# Redesigning a minibinder against a GIY-YIG protein

Our target is a GIY-YIG domain-containing protein from Mastigocoleus.

Target sequence: MIVPKAVKPKLLPSIRLDNLEKLPEIAAIYFVLNDKEEVLYIGKTENIKQKWNSNAKQELLKVTRNAIITYFPVASADSLNQIETTLIKWFKPEYNVTEKNDCQFR

Starting binder: SEEEEISEEEAEEILEMFAAMMEMIAEIDKENREKLREVVETYIQFFGKNPEVAKKAKEIYREVIKKQ

Modelled complex:
């Protein structure tokens, strides 16, 4: 059963943008948070270190200066579309629900 | 610089979130049972410097596996 109100992204393992090279090479569900701990974006990936490379960092900096990436390690991201969709519907992050912004960090 | 030990209330919130995420994943991807052990070990490293958090995380894992 999916219970999105129990998910509190700020309590997950986190990394600041200036420390992205320390990310592990693992599959994860991840959250982009701003200074106010608001969820800007939700995604999933088979390799979070590769996803948050220097290009993605630079694109995110166009949107916010002090974002934090928080993440929940998973064994495989392929089967987790339902969880990702449920979390997006719950949090309604600006960069998941808005198509017009320049969000090339996806 | 070091994470201070988290409060008991914060630990309960983390464990509740951990259980919810683990149950959602286990429900959707039952083939990941062996890999759930690695996920638990990762979370114990991040949250389990407090022995009670580590103990409770292992209990949650056992309950999730029992439902499988």
């Amino acid at each position: 059963m999916i219970v999105p109100k129990a998910v509190k992204p700020k309590l997950l393992p986190s990394i600041r943008l200036d420390n992205l090279e320390k990310l592990p090479e693992i599959a994860a569900i991840y959250f982009v948070l701003n200074d106010k701990e608001e969820v800007l974006y939700i995604g999933k990936t088979e390799n979070i270190k590769q996803k948050w490379n220097s290009n993605a960092k630079q694109e995110l900096l166009k949107v916010t200066r002090n974002a934090i990436i928080t993440y929940f390690p998973v064994a495989s991201a392929d089967s987790l579309n339902q969880i990702e969709t449920t979390l997006i519907k719950w949090f309604k992050p600006e960069y998941n629900v808005t198509e017009k912004n320049d969000c090339q960090f996806r | 610089s070091e994470e201070e030990e988290i409060s008991e209330e914060e630990a309960e919130e983390i464990l509740e979130m951990f259980a919810a995420m683990m149950e959602m994943i286990a429900e959707i991807d039952k083939e990941n049972r062996e890999k759930l052990r690695e996920v638990v070990e990762t979370y114990i490293q991040f949250f389990g410097k407090n022995p009670e958090v580590a103990k409770k995380a292992k209990e949650i894992y056992r309950e999730v596996i029992k439902k499988q």

Every complex we discuss is a computed model, so the binding outcomes are predictions, not measurements.

## M24K

Our first candidate carries M24K, which is predicted to diminish binding sharply. In the parent, our best design so far, this helix 1 methionine rests against the target's I2 and I83. With lysine, the model finds no reliable placement for the binder, plausibly because a charge is costly between hydrophobic side chains.

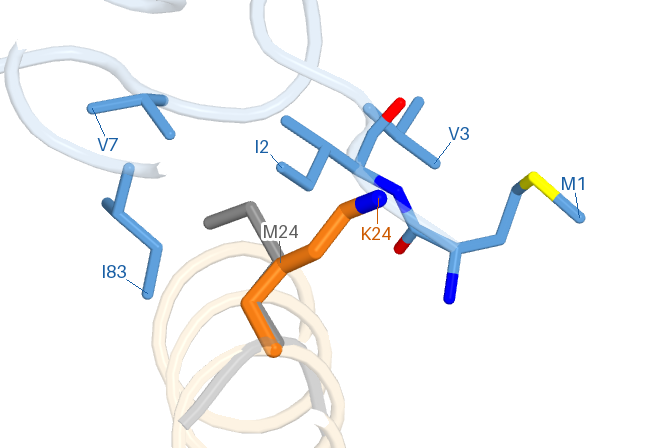
M24K, laid onto the parent's pose near target I2 and I83, with the old side chain gray, the new one orange and target residues blue. These views use one predicted model apiece and draw its polar contacts as dashes; only those that persist from model to model count as bonds in the text.

## E27K

Next comes E27K, and predicted binding is essentially unchanged. Glutamate and lysine both just graze the target's M1, so charge seems to matter little at this edge of helix 1. We keep the parent.

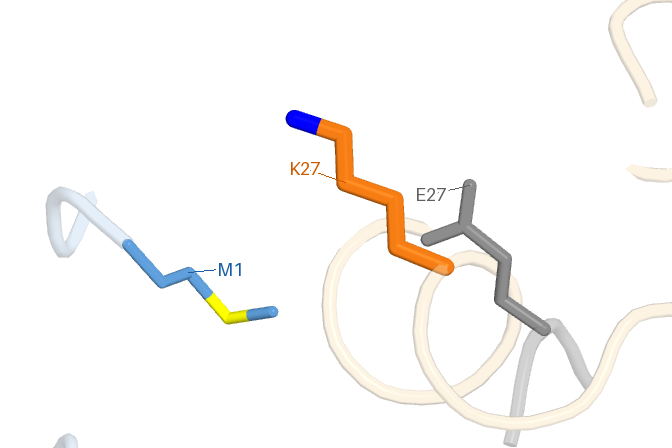
E27K beside target M1.

## M17T

M17T is predicted to boost binding. The helix 1 methionine lies against target K8, L11 and L12. Threonine keeps L12, picks up V7 and hydrogen-bonds to the backbone of A6 and K8. A short side chain that can hydrogen-bond apparently suits this target loop, where backbone groups are available. Elsewhere, binder M22 gains target F72 and binder T42 gains target I26. This becomes our parent.

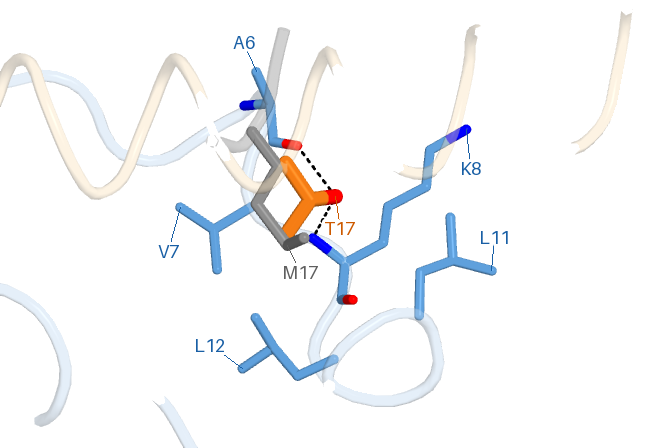
M17T with target A6, V7, K8, L11 and L12.

## M21L and I28P

For M21L with I28P, both in helix 1, the predicted effect is negative. Leucine preserves the contacts with target V7 and F72, but proline gives up isoleucine's hold on I2, Q82 and I83. Some helix 2 contacts disappear too. Proline tends to disrupt helices, making it the likelier cause, though we cannot separate the mutations.

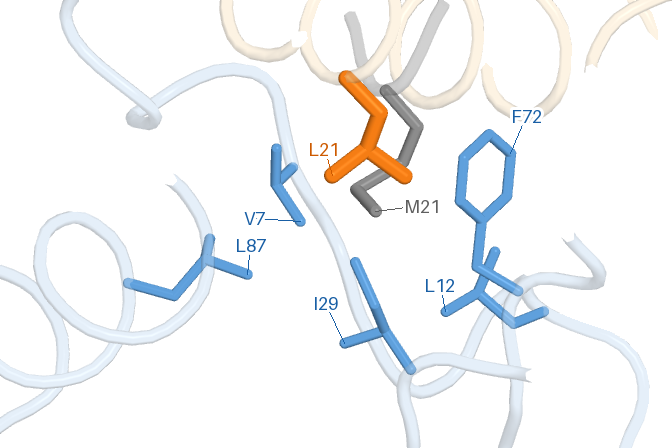
M21L with target V7, F72 and nearby residues.

## E16Y and V39W

Combining E16Y and V39W is expected to hurt badly. In the parent, E16 on helix 1 only brushes target A6, while V39 on helix 2 nestles against target F72, P73 and V74. With both aromatic rings present, no dependable binding arrangement emerges, so we have no new contacts to inspect.

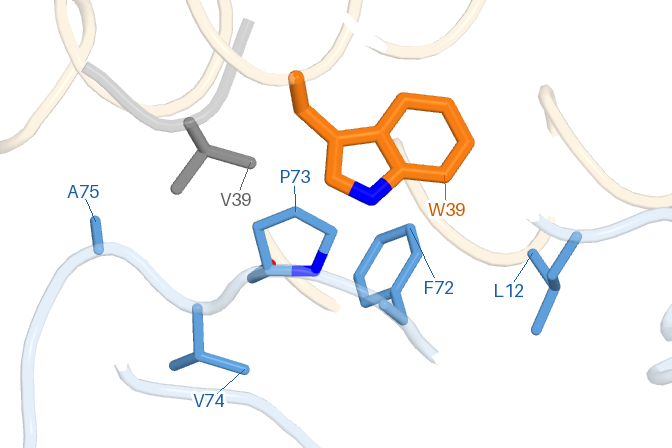
V39W near target F72, P73 and V74.

## V39W

Now take V39W alone: it is predicted to impair binding severely. Tryptophan reaches target F72 and V74 but loses P73, and the binder's F18 and M22 both come off F72. The large ring probably holds its neighbors away from the target. This mutation could therefore explain the previous result without E16Y.

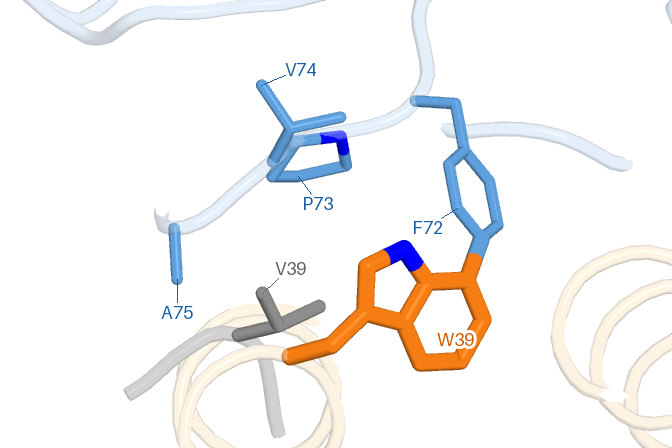
V39W with target F72, P73, V74 and A75.

## V39M

At the same position, V39M is expected to hurt. Methionine keeps target V74 and extends to L80, but leaves F72 and P73. Helix 1 shuffles its contacts, with binder M22 again losing F72. Even a flexible side chain seems too long here, although the predicted penalty is smaller than for tryptophan.

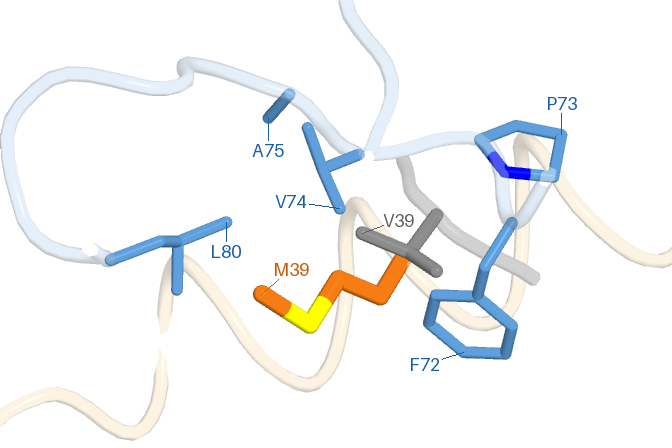
V39M with target F72, P73, V74 and L80.

## A20L and I28L

The helix 1 pair A20L and I28L is predicted to diminish binding. Position 20 trades target A6 for V7, while position 28 keeps Q82 and I83 but lets go of I2. Both remain hydrophobic, so shape may be the problem, and either mutation could be responsible.

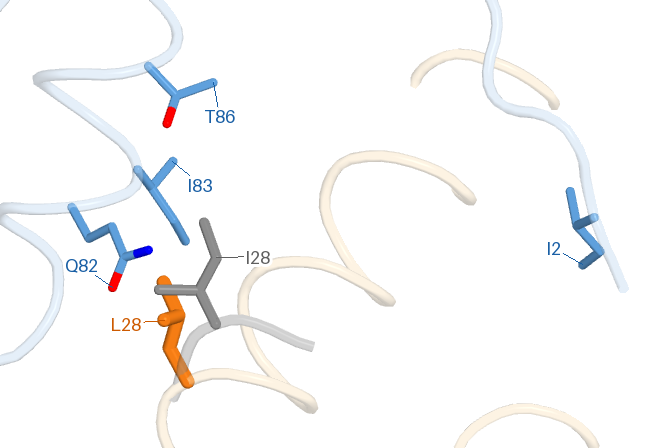
I28L among target I2, Q82, I83 and T86.

## Y43A

With Y43A, the predicted effect is negative. The helix 2 tyrosine spans target P13 and F72, whereas alanine reaches only P73. Aromatic rings stack well against proline and phenylalanine, and a methyl group probably cannot replace that surface.

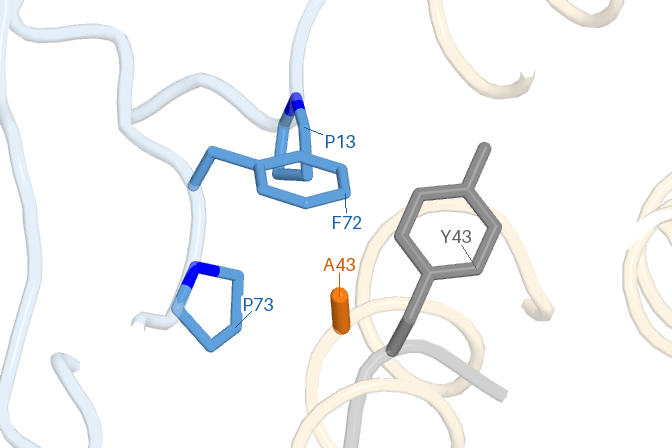
Y43A with target P13, F72 and P73.

## T17S

T17S is predicted to impair binding. Serine retains the hydrogen bond to the target's K8 backbone, but loses the one to A6, along with the contacts to V7 and L12. So the hydroxyl alone seems insufficient. Threonine's methyl group may both fill space and orient that hydroxyl.

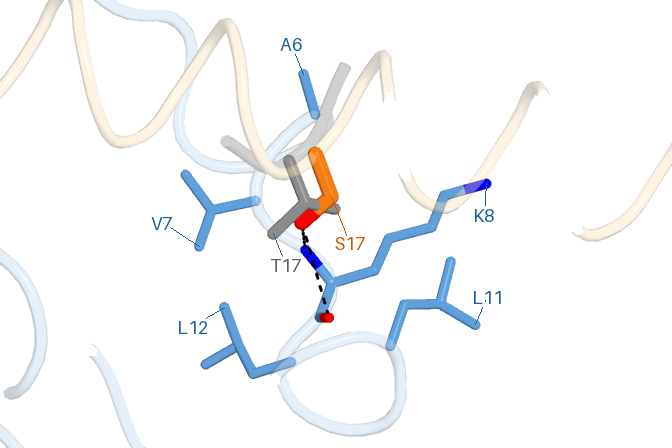
T17S with target A6, V7, K8 and L12.

## T17M and N32E

Restoring methionine through T17M, together with N32E, is expected to hurt. Methionine touches target V7, K8 and L12, but the backbone hydrogen bonds are gone. Position 32, in the binder's connecting loop, makes no consistent contact with either side chain. This agrees with our earlier comparison at 17, though N32E may contribute.

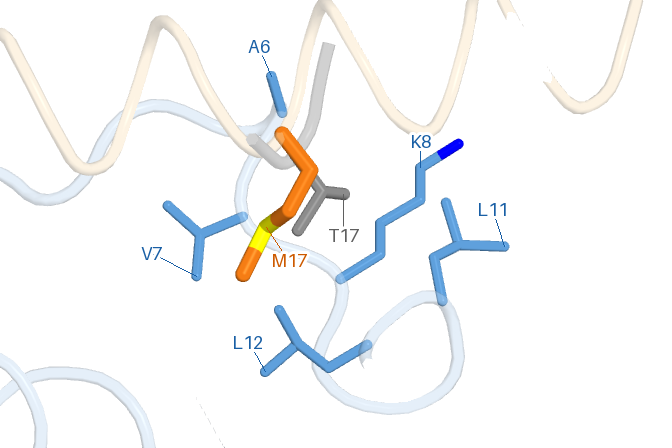
T17M with target A6, V7, K8 and L12.

## I28A and N32L

The predicted effect of I28A with N32L is strongly negative. The model can no longer settle on a trustworthy complex. Alanine removes most of the side chain that met target I2, Q82 and I83, while leucine puts a greasy group at a loop position with no stable target partner. Lost packing at 28 is a reasonable but unproven explanation.

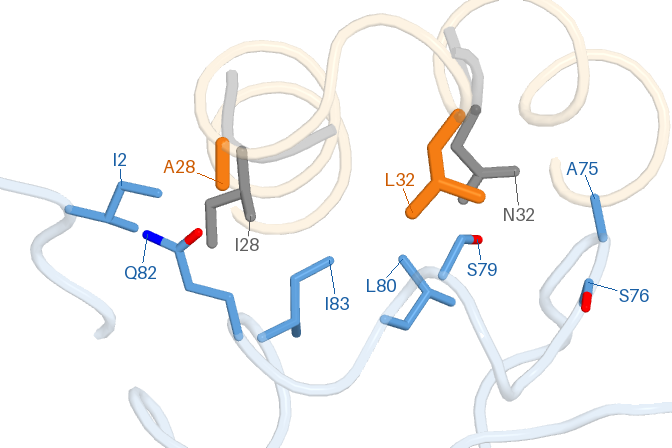
I28A and N32L, laid onto the parent's pose near target I2, A75, Q82 and I83.

## T42V

T42V is predicted to boost binding substantially. On helix 2, threonine touches target I26 and P73; valine touches P24 instead. Binder A20 gains target P4, and binder D29 gains a hydrogen bond to target S76, while binder V39 loses target F72 and V74. Swapping a hydroxyl for a methyl may suit these nonpolar surroundings, but the contacts don't readily explain so large a gain. We carry V42 forward.

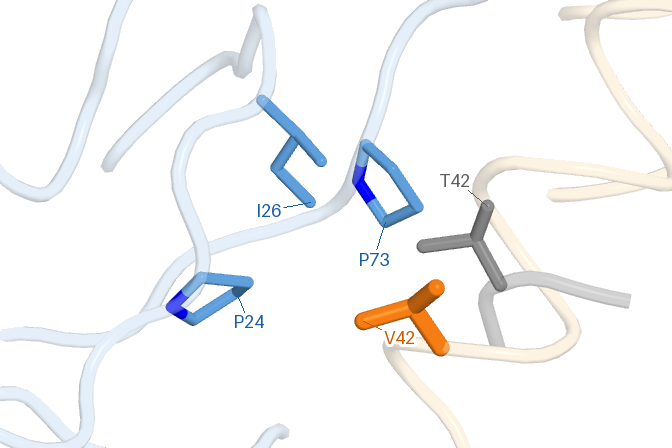
T42V with target P24, I26 and P73.

## E27V and K35I

Together, E27V and K35I are predicted to diminish binding greatly. Position 27 still meets target M1, and position 35, on helix 2, adds target V74 to A75. But the binder shifts, and its F18 and M22 lose target F72. That loss may outweigh the added hydrophobic contact, though we cannot assign it to either mutation.

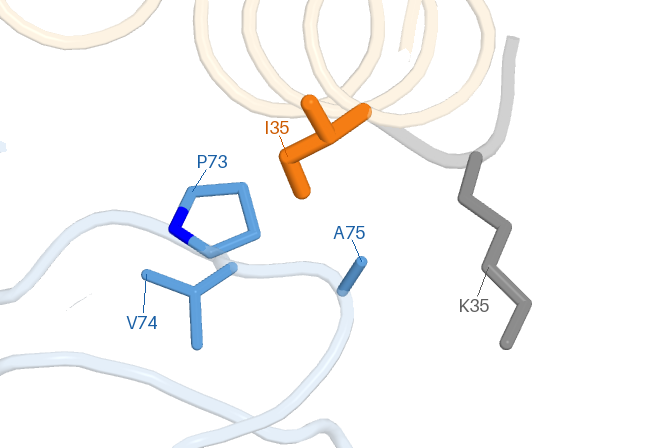
K35I with target P73, V74 and A75.

## I28V and V39A

I28V with V39A is predicted to improve binding. Valine at 28 keeps target M1 and I83 while releasing Q82. Position 39 exchanges target I26 for F72 and keeps P73. The binder repositions, bringing its V42 against target P13 and P73 and its N32 against target A75, while its D29 loses the hydrogen bond to target S76. Smaller side chains may let the helices settle more comfortably. The credit belongs to the pair, and this candidate becomes the parent.

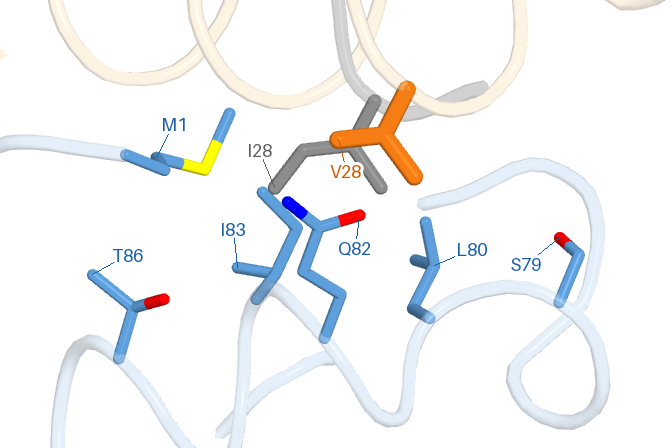
I28V near target M1, Q82 and I83.

## K35F

K35F is expected to hurt. Lysine touches target A75, and phenylalanine extends that contact across P73 and V74. However, binder D29 loses its hydrogen bond to target S79. The ring may disturb the fit of the adjoining binder loop, so we keep lysine.

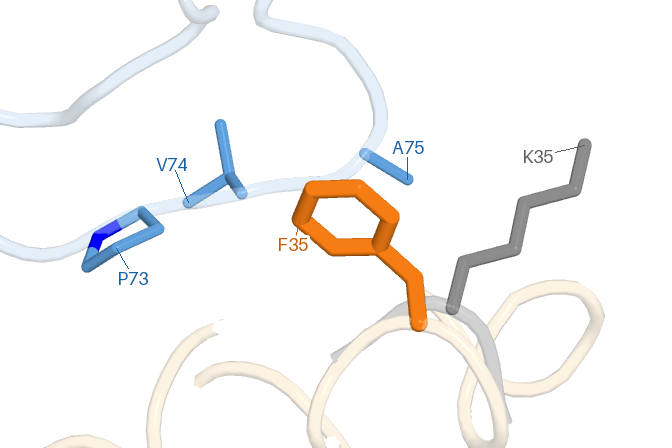
K35F with target P73, V74 and A75.

## The resulting design

Our best design combines M17T, I28V, V39A and T42V. It is predicted to bind far better than the starting binder, and its interface is modeled with confidence.

Final binder: SEEEEISEEEAEEILETFAAMMEMIAEVDKENREKLREAVEVYIQFFGKNPEVAKKAKEIYREVIKKQ

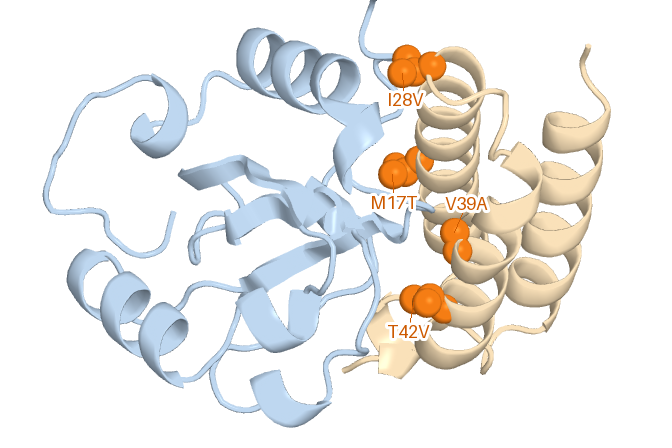
The final complex, with the target pale blue, the binder pale orange and the side chains changed from the start as orange spheres.

## What this target wants

The predictions favor a hydrophobic face centered on the target's F72, surrounded by binder F18, M21, M22, I25, A39 and Y43. Position 43 appears to need a broad side chain such as tyrosine, which joins binder F46 and F47 against target P13. Near target I83, the models favor methionine at binder position 24 and a branched residue at 28, either isoleucine or, alongside A39, valine.

Polar groups are favored where they have partners. Binder T17 hydrogen-bonds to the target's A6 and K8 backbone and outperforms serine and methionine in the models. Binder D29 hydrogen-bonds to target S79, and binder E13 forms a salt bridge with target K8. At binder position 42, among nonpolar neighbors, valine is strongly preferred to threonine.

The predictions argue against lysine at 24, bulk at 39 and phenylalanine at 35. Proline, leucine and alanine at 28, and isoleucine at 35, also call for caution, though each appears only with another mutation. Above all, they favor side chains sized to let both helices rest against the target, since an extra contact at one position can cost others nearby.